# How do mutations change a nanobody's predicted binding to SsrA-binding protein?

The target is bacterial SsrA-binding protein, which works with tmRNA to rescue stalled ribosomes. The site spans strands, a helical stretch and nearby loops, mixing hydrophobic and charged side chains.

Target sequence: MKVITKNRAAFHDYAIEKEYEAGLVLQGCEVKSIKTSHVNIKDSIIILDNRELWIVGMDVPLYEKTSYVLVPGYQPKGRRKILVNKKELAKLSAALDVSGTILLPLELFISKRGRIKIKLGVARLMRKVEKKQILKEKDVKRQMDREIKGMKNI

Starting nanobody (VHH): QVQLVESGGGVVQPGRSLRLSCAASGFTVRDYLMGWYRQAPGKQRELVAYIIPEADIVRYADSVKGRFTISRDNSKNTMYLQMNSLKPEDTAVYYCARYGGGRDGNNYWGQGTQVTVSS

Folding the sequences together gives this model.
């Protein structure tokens, strides 16, 4: 598995309550572009429309060897369909009913089979107090990990 | 009961401006992902802009970037689309939407408001 890009702002600014791994419907030129170019998911979001999940605002540049040729009307920021199973779709639909909840792309990665996949997060915007608490918990965890590591030499 | 009512459409000349309003009831506009779609005759609905819950983070389709501005006024529970430098290709019925959580996985839509840009 190889991480292509990560939405670090999502982990900093949002409380991520649940994560899902999903597929993407991509054209062949988009697969090549994502594997060879710097793709940014920071400005993108995932929407539910007519019982289908879509990533909108993900910028996939036209792959350089796919010049003017035969992808008329290619839109680098066009929406792309996200593939989840029926059970997961139901859970995501229910989660989006909760006030203040959105669905964010967290990570694009290449699976062991060479397919581009996406990690999704059910998220809500952190308030300042909540953000402080989560950062404190991360700091405590890092300190505990260091202490456990030091004990290995006893 | 969730309800969305668009207004502010009309007929204008190219280069002029319009402001669309989406008055919401049955929910708080700040709490949901909301957006504007448009549908020209014989075409599929396309996303124009959206605004993220609780934040002032907004995104636009490339065809309207720099010309359109999405916003909300939480005191009036209303979302807006300020449309500047209008072009004939902006002619469409404009819909506001609340994303997510709808019955059967569907979004909630308003009835639409017509915008016509012609000389």
């Amino acid at each position: 598995m190889k991480v292509i890009t990560k939405n670090r702002a999502a982990f900093h600014d949002y409380a991520i309550e649940k994560e899902y791994e999903a597929g993407l419907v991509l054209q062949g030129c988009e697969v090549k572009s994502i594997k060879t170019s710097h793709v940014n998911i920071k400005d993108s979001i995932i929407i539910l429309d007519n019982r289908e999940l879509w990533i909108v605002g993900m910028d996939v540049p036209l792959y350089e060897k796919t010049s003017y040729v035969l992808v008329p009307g290619y839109q680098p920021k066009g929406r792309r369909k996200i593939l989840v199973n029926k059970k997961e779709l139901a859970k995501l639909s229910a989660a989006l009913d909760v006030s203040g909840t959105i669905l964010l792309p967290l990570e694009l990665f290449i699976s062991k089979r060479g397919r581009i996949k996406i990690k999704l997060g059910v998220a809500r915007l952190m308030r300042k107090v909540e953000k402080k608490q989560i950062l404190k918990e991360k700091d405590v965890k890092r300190q505990m990990d260091r202490e456990i590591k030091g004990m290995k030499n006893i | 009961q969730v309800q969305l009512v668009e207004s502010g459409g009309g007929v204008v000349q190219p280069g002029r401006s319009l402001r669309l309003s989406c008055a919401a009831s049955g929910f708080t506009v700040r709490d949901y992902l909301m957006g504007w779609y448009r549908q020209a005759p014989g075409k599929q609905r396309e996303l124009v802009a959206y605004i993220i819950p609780e934040a002032d983070i907004v995104r636009y389709a490339d065809s309207v970037k720099g010309r359109f501005t999405i916003s909300r006024d939480n005191s009036k529970n209303t979302m807006y689309l300020q449309m500047n430098s209008l072009k004939p290709e902006d002619t469409a019925v404009y819909y506001c939407a609340r994303y997510g959580g709808g019955r059967d996985g569907n979004n909630y839509w308003g009835q639409g408001t017509q915008v016509t840009v012609s000389s």

All structures and outcomes here are computed predictions, not experimental results. Residues are numbered sequentially along each chain, without an antibody scheme. Each mutant is compared with its parent, the best design so far, and mutations are always in the binder.

## 1. G100→Y/G102→K

Is G100→Y/G102→K worth making?

Probably not; binding is predicted to fall. In the parent, these CDR3 glycines only graze target L96 and D97, respectively. The mutant has no reliable pose, so contacts cannot explain the loss, though larger side chains may crowd or stiffen the loop.

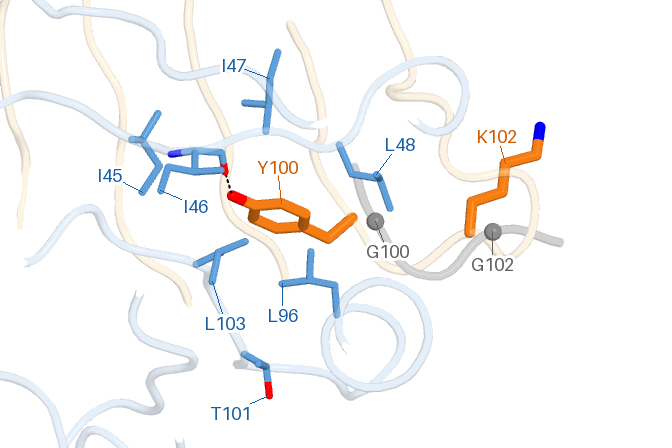
G100→Y/G102→K, with old side chains in gray, new ones in orange, and target residues, including I47, L48 and L96, in blue. The close-ups each come from a single predicted structure, whose polar contacts are dashed; the text follows the consensus of the predictions, so the two can differ.

## 2. Y99→V/G105→P

Which way does predicted affinity move with Y99→V/G105→P?

Sharply downward. In the parent's CDR3, Y99 rests against target I47, while G105 skims target L48, N50, R51 and S93. The mutant cannot be placed with confidence. Proline may force an unsuitable bend, but its effect cannot be separated from valine's.

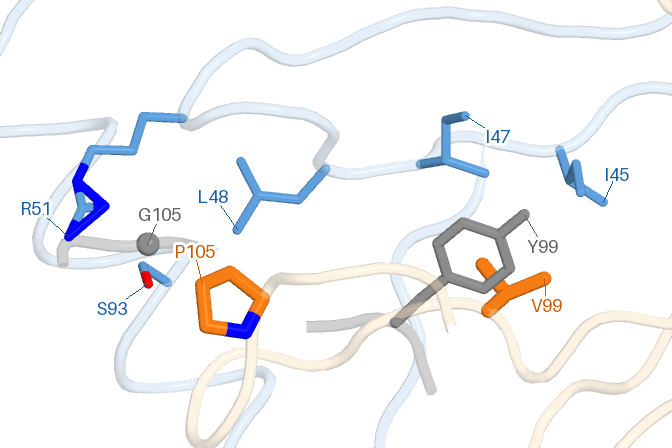
Y99→V/G105→P with target I45, I47, L48, R51 and S93.

## 3. D31→N/Y50→R

Should I expect D31→N/Y50→R to leave binding intact, or change it?

Expect a large change for the worse. The parent's D31, in CDR1, makes a backbone hydrogen bond with target G100, and its Y50, in CDR2, lies against target I45. No dependable pose emerges, although charged arginine is plausibly a poor partner for that hydrophobic isoleucine.

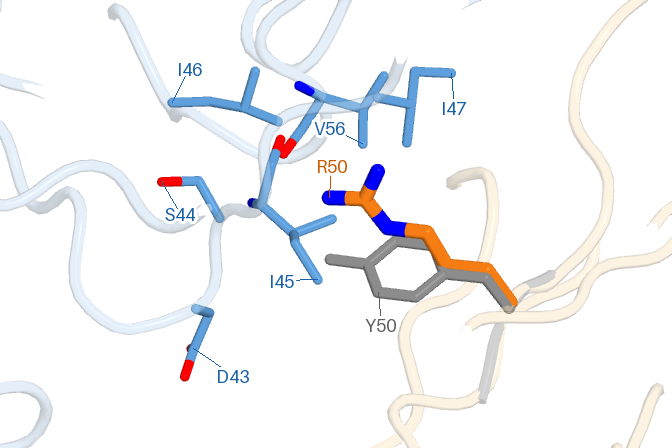
Y50→R laid onto the parent's pose, with target D43, I45, I47 and V56.

## 4. G100→M/N106→R

Does G100→M/N106→R improve complementarity at the interface?

No, predicted binding worsens greatly. Both CDR3 positions have only marginal contacts in the parent, G100 with target L96 and N106 with target N50 and R51. A new arginine might be repelled by target R51, but the mutant's placement is too uncertain to tell.

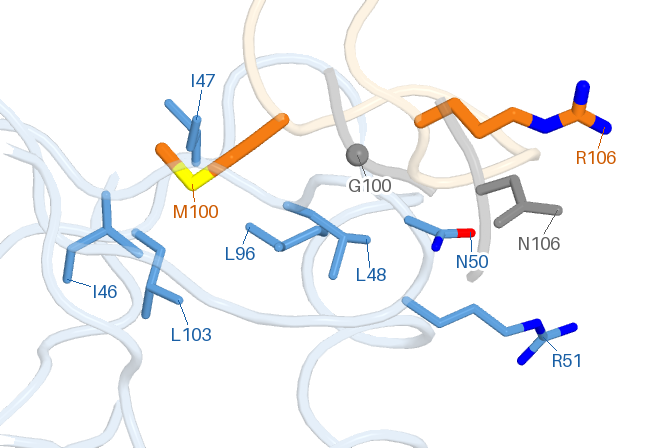
G100→M/N106→R with target L48, N50, R51 and L96.

## 5. L33→N/G102→K

Is the L33→N/G102→K mutant predicted to bind more tightly than the parent?

No, predicted binding is much weaker. The parent's L33, in CDR1, nestles against target I45 and I102, while its G102 brushes target D97. The mutant lacks a trustworthy pose. One possible cost is burying a polar amide against isoleucine side chains, which offer it no hydrogen bonds.

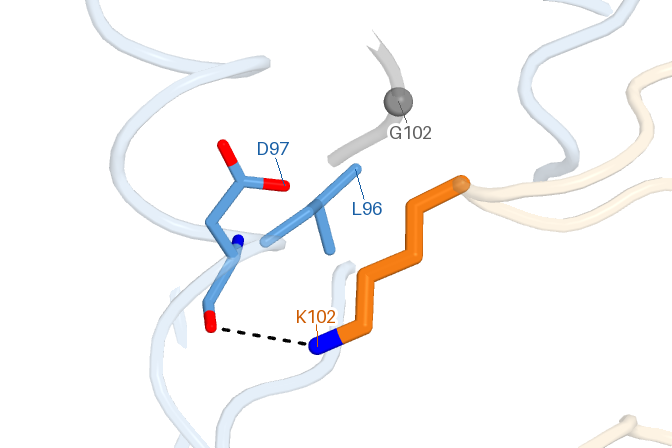
G102→K with target L96 and D97.

## 6. D31→N/Y32→F

Imagine a binder differing from the parent only by D31→N/Y32→F. How would its affinity compare?

It is predicted to be much higher, and this mutant becomes the parent. In CDR1, N31 keeps the backbone bond to target G100 and adds a hydrogen bond to target S99. Binder F32 presses against target D97 and S99, where tyrosine only grazed S99. Elsewhere, binder D62 meets target K77.

Shedding a charge and a hydroxyl may let CDR1 settle closer, though neither mutation is tested alone.

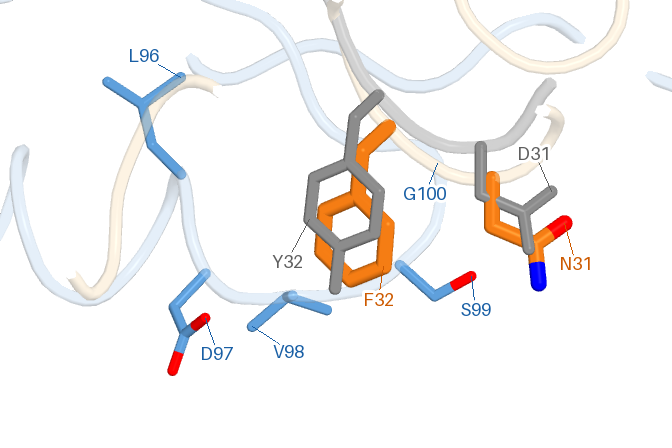
D31→N/Y32→F with target D97, V98, S99 and G100.

## 7. E54→T/N107→S

Would E54→T/N107→S be worthwhile?

Probably not; a large drop in binding is predicted. In CDR2, T54 contacts target L125 more fully than glutamate did. In CDR3, S107 still bonds to the backbone of target L48 and adds a bond between the two backbones. Binder F32 does lose target D97, but these contacts hardly explain so large a fall.

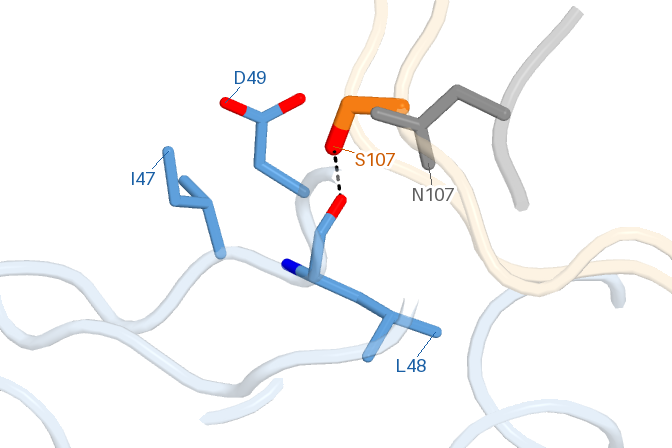
N107→S with target I47, L48 and D49.

## 8. G100→P/N106→Y

In which direction does G100→P/N106→Y move affinity?

Steeply downward, by prediction. Binder P100 leans on target L96, which glycine only brushed. Binder Y106 trades a hydrogen bond to the backbone of target N50 for packing against N50 and R51. Hydrogen bonds to target S93 and D49 appear elsewhere, while binder F32 loses target D97. The added contacts may come at the price of loop strain.

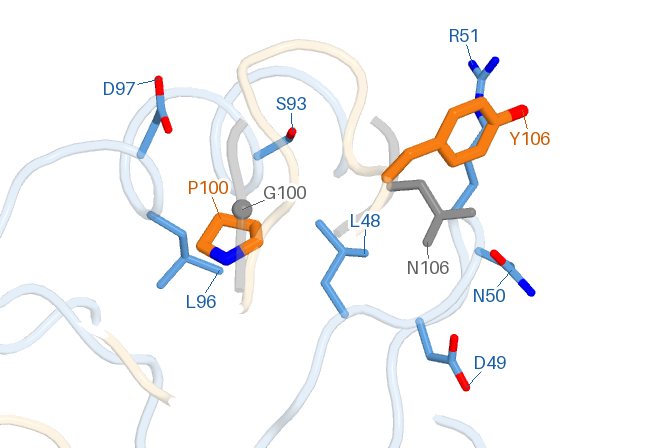
G100→P/N106→Y with target N50, R51, S93 and L96.

## 9. P53→N/G100→K

Should binding be expected to survive P53→N/G100→K unchanged?

No, it is predicted to become far weaker. The parent's P53, in CDR2, sits against target G100 and I102, and its own G100 lightly touches target S93, L96 and D97. The mutant's pose is unresolved. Replacing proline and glycine could alter the shapes of both loops.

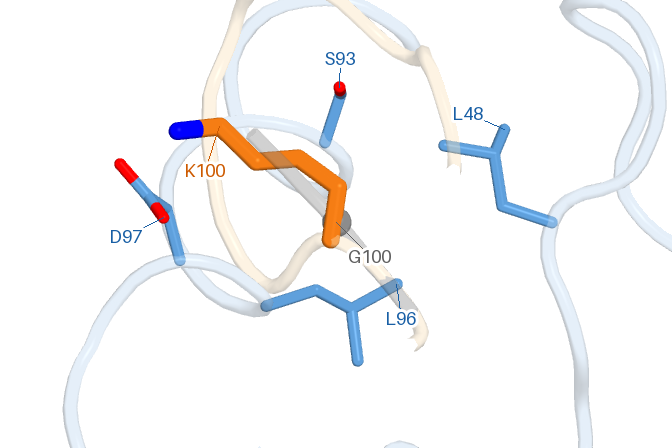
G100→K laid onto the parent's pose, with target L48, S93, L96 and D97.

## 10. P53→L/D104→E

Does P53→L/D104→E make the surfaces fit better?

No, modelled binding is much worse. The parent's P53 contacts target G100 and I102, and its D104, in CDR3, contacts target R51. No credible pose shows what replaces those contacts. This second loss involving P53 hints that its compact ring matters, although the accompanying mutations cloud the comparison.

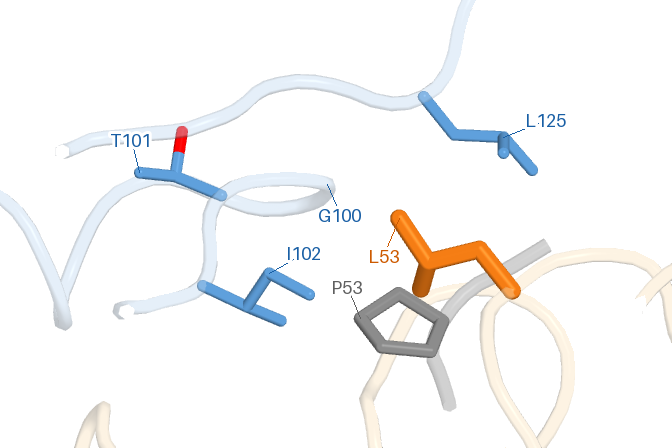
P53→L with target G100, T101, I102 and L125.

## 11. N31→A/G101→N

Does the N31→A/G101→N mutant bind more tightly than the parent in the model?

No, predicted binding is essentially unchanged, and the parent stays. Binder A31 loses the hydrogen bond to target S99 but keeps the backbone bond to target G100. In CDR3, N101 makes a backbone hydrogen bond to target D97, which glycine only skimmed. Either the changes offset each other or neither matters much.

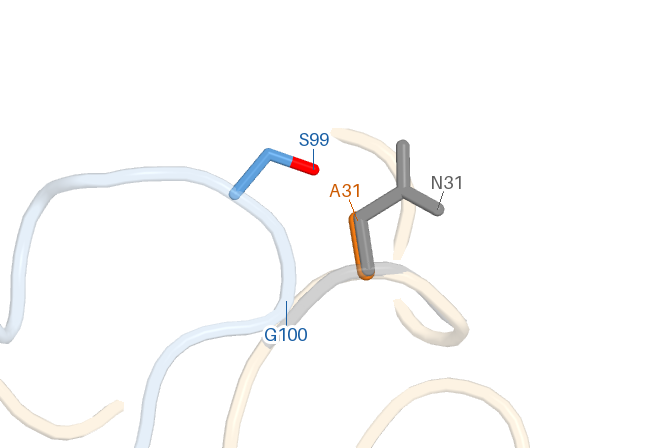
N31→A with target S99 and G100.

## 12. Y99→T/G105→L

Suppose the parent acquires only Y99→T/G105→L. How would affinity compare?

Predicted affinity is higher, and both mutations are carried forward. Binder T99 gives up tyrosine's packing against target I47, leaving only light contacts. Binder L105 replaces glycine's glancing contacts with packing against target R51 and L89, plus a backbone bond to R51.

Elsewhere, binder F32 reaches target V98, binder L47 reaches target I45, and binder Y50 bonds to the backbone of target D43, while binder D62 leaves target K77. Leucine plausibly helps by covering nonpolar surface, but threonine may contribute too.

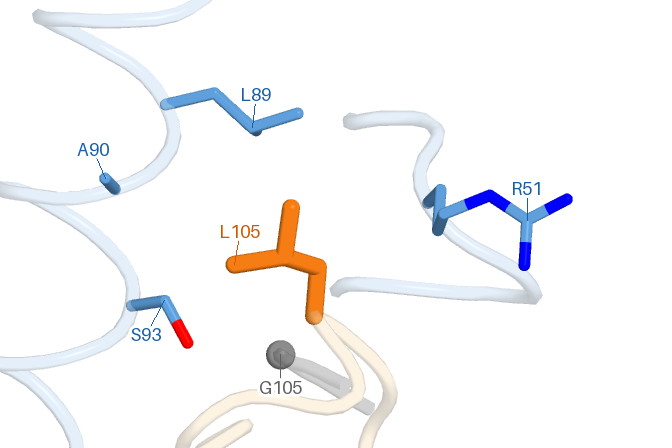
G105→L with target R51, L89, A90 and S93.

## 13. L33→F/L105→M

Is L33→F/L105→M worth adopting?

Probably not; binding is predicted to fall a long way. Binder F33 keeps target I102 but loses I45, and binder M105 lies against target L48 and S93 instead of R51 and L89. The pose shifts, separating binder N31 from target S99 and binder Y37 from target I47. Both replacements are hydrophobic, suggesting that shape matters too.

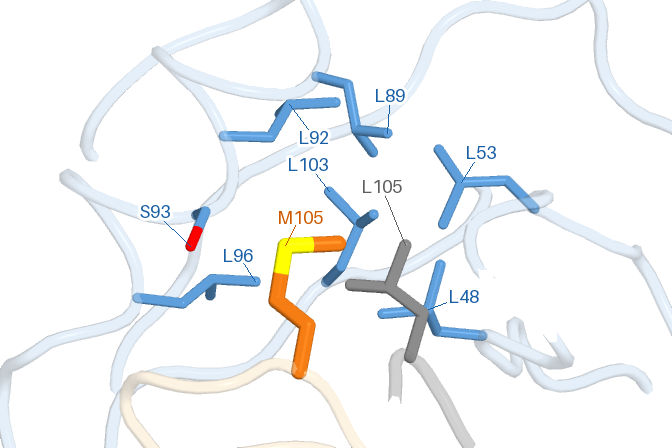
L105→M with target L48, L89 and S93, the parent laid onto the new pose.

## 14. G101→Y/L105→D

Where does predicted affinity go with G101→Y/L105→D?

Far downward. Binder Y101 contacts target L96 in place of glycine's backbone bond to target D97. Binder D105 keeps no stable contact, losing leucine's hold on target R51 and L89. The pose moves, and CDR1 loses packing against target D97, S99 and I102. Short, charged aspartate probably suits the surface around target L89 poorly.

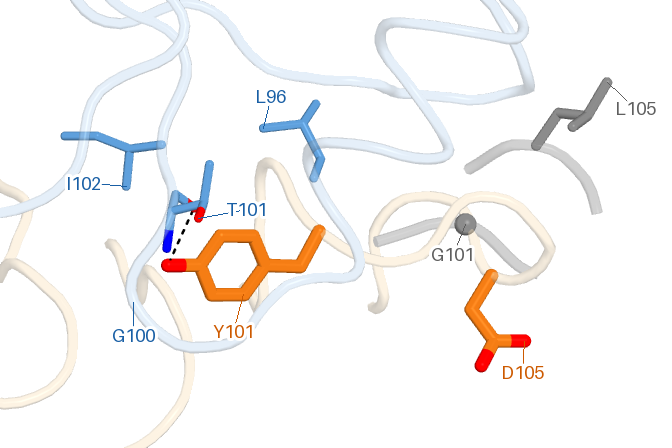
G101→Y/L105→D with target L96, G100 and I102, the parent laid onto the new pose.

## 15. N31→Q/Y50→N

Should I expect N31→Q/Y50→N to preserve binding or alter it?

Expect it to become much weaker. Binder Q31 still touches target S99 and bonds to target G100, but loses the S99 hydrogen bond. Binder N50 scarcely reaches target I45 and lacks tyrosine's bond to the backbone of target D43. Binder R59 also loses its salt bridge to D43, and binder G101 its bond to target D97. The tyrosine ring may support this part of the interface.

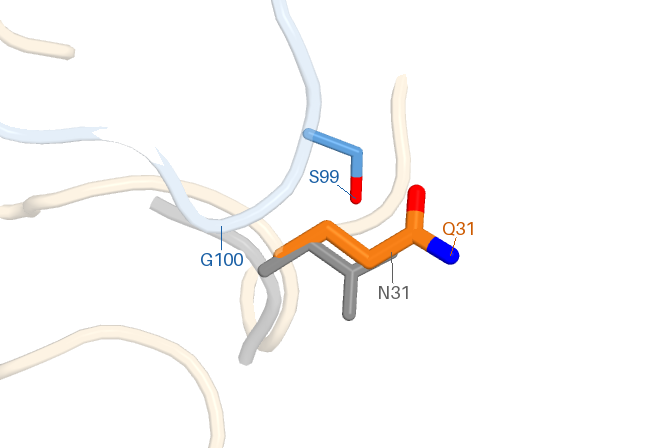
N31→Q with target S99 and G100.

## 16. L33→I/G100→A

Does L33→I/G100→A improve the match to the target?

No, computed binding worsens sharply. The parent's L33 contacts target I45 and I102, while its G100 just reaches target L48, S93, L96 and D97. Despite the small chemical changes, the mutant has no reliable pose. Even a methyl group may be awkward at binder position 100.

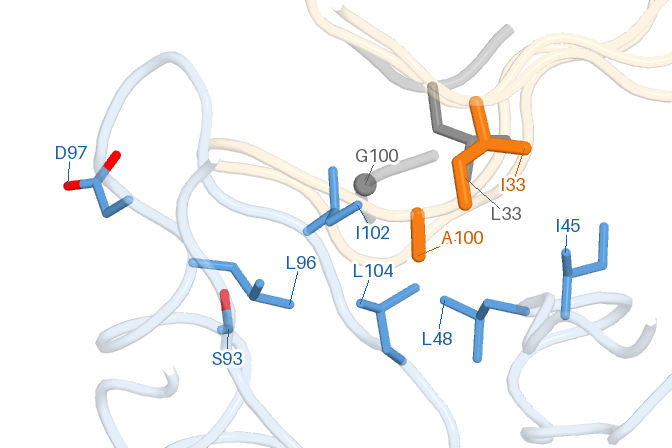
L33→I/G100→A with target I45, L48, L96 and I102.

## 17. L33→I/D104→S

Is tighter binding expected from L33→I/D104→S than from the parent?

No, it is predicted to be weaker. Binder I33 retains target I45 and I102, and binder S104, like aspartate, only grazes target R51. The losses lie elsewhere: binder P53, N107 and W109 stop packing against target G100, L48 and D49, respectively. Isoleucine branches nearer the backbone than leucine and may nudge the interface, though its effect is not isolated.

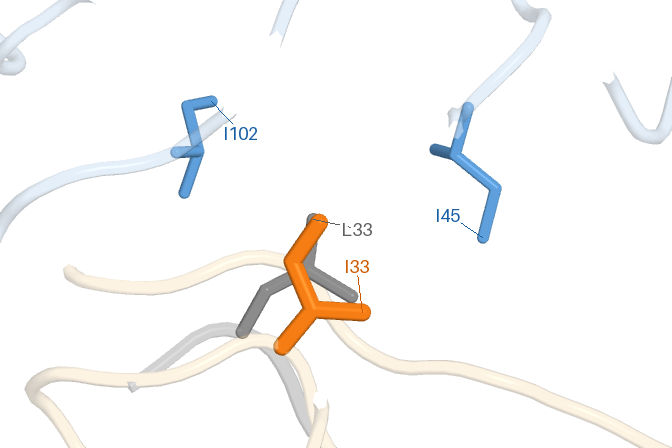
L33→I with target I45 and I102.

## 18. A55→S/D104→P

Picture the parent with just A55→S/D104→P added. How would its affinity compare?

It is predicted to be higher, and both mutations are kept. In CDR2, S55 only brushes target L125, as alanine did. Binder P104 rests against target R51, which aspartate hardly reached. Binder R45, I57 and D62 gain contacts with target R79, L125 and K77, respectively, while CDR1 loses some with target V98 and S99. Proline may steady CDR3, but serine could share the credit.

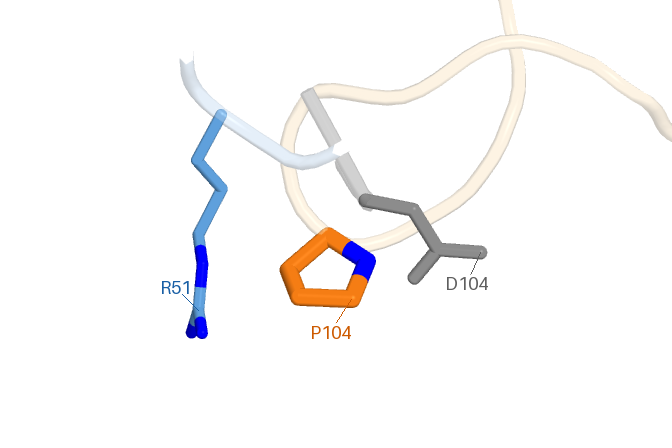
D104→P with target R51.

## Which design ranks highest?

Mutant 18 does, carrying D31→N/Y32→F/A55→S/Y99→T/D104→P/G105→L. Its predicted binding is far better than the starting design's, and its interface is modelled with confidence.

Final sequence: QVQLVESGGGVVQPGRSLRLSCAASGFTVRNFLMGWYRQAPGKQRELVAYIIPESDIVRYADSVKGRFTISRDNSKNTMYLQMNSLKPEDTAVYYCARTGGGRPLNNYWGQGTQVTVSS

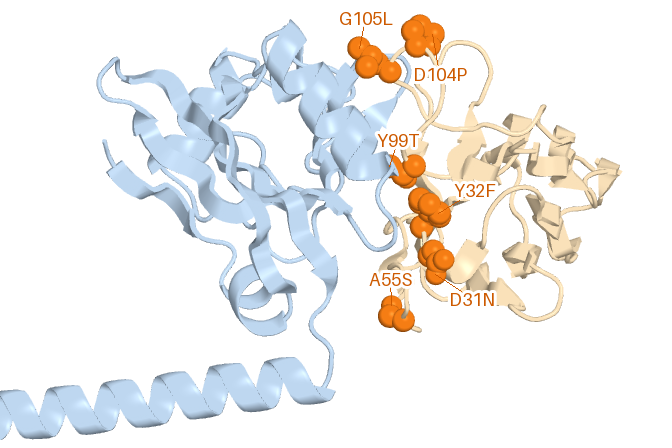
The final complex, with the target pale blue, the binder pale orange, and side chains that differ from the start as orange spheres.

## What does this target want from a binder?

The predictions favor closely fitting hydrophobic side chains over target I45, I47, V56 and I102, supplied by binder L33, Y37, L47, Y50 and P53. In CDR1, they favor an aromatic F32 against target D97 and S99, and a backbone bond from position 31 to target G100. In CDR3, they favor P104 and L105 against target R51, with leucine extending to target L89 and A90, and N106 and N107 bonding to the target's backbone. Around these, binder R45, E54, R59, D62 and R98 form modelled salt bridges with target D49, R127, D43, K77 and D97, respectively.

The predictions disfavor replacing binder G100, reshaping L33 or P53, removing the ring of Y50, or putting aspartate at position 105. Because the mutations come in pairs, each warning is an inference, best supported at binder G100, where every mutant tried ranks below its parent.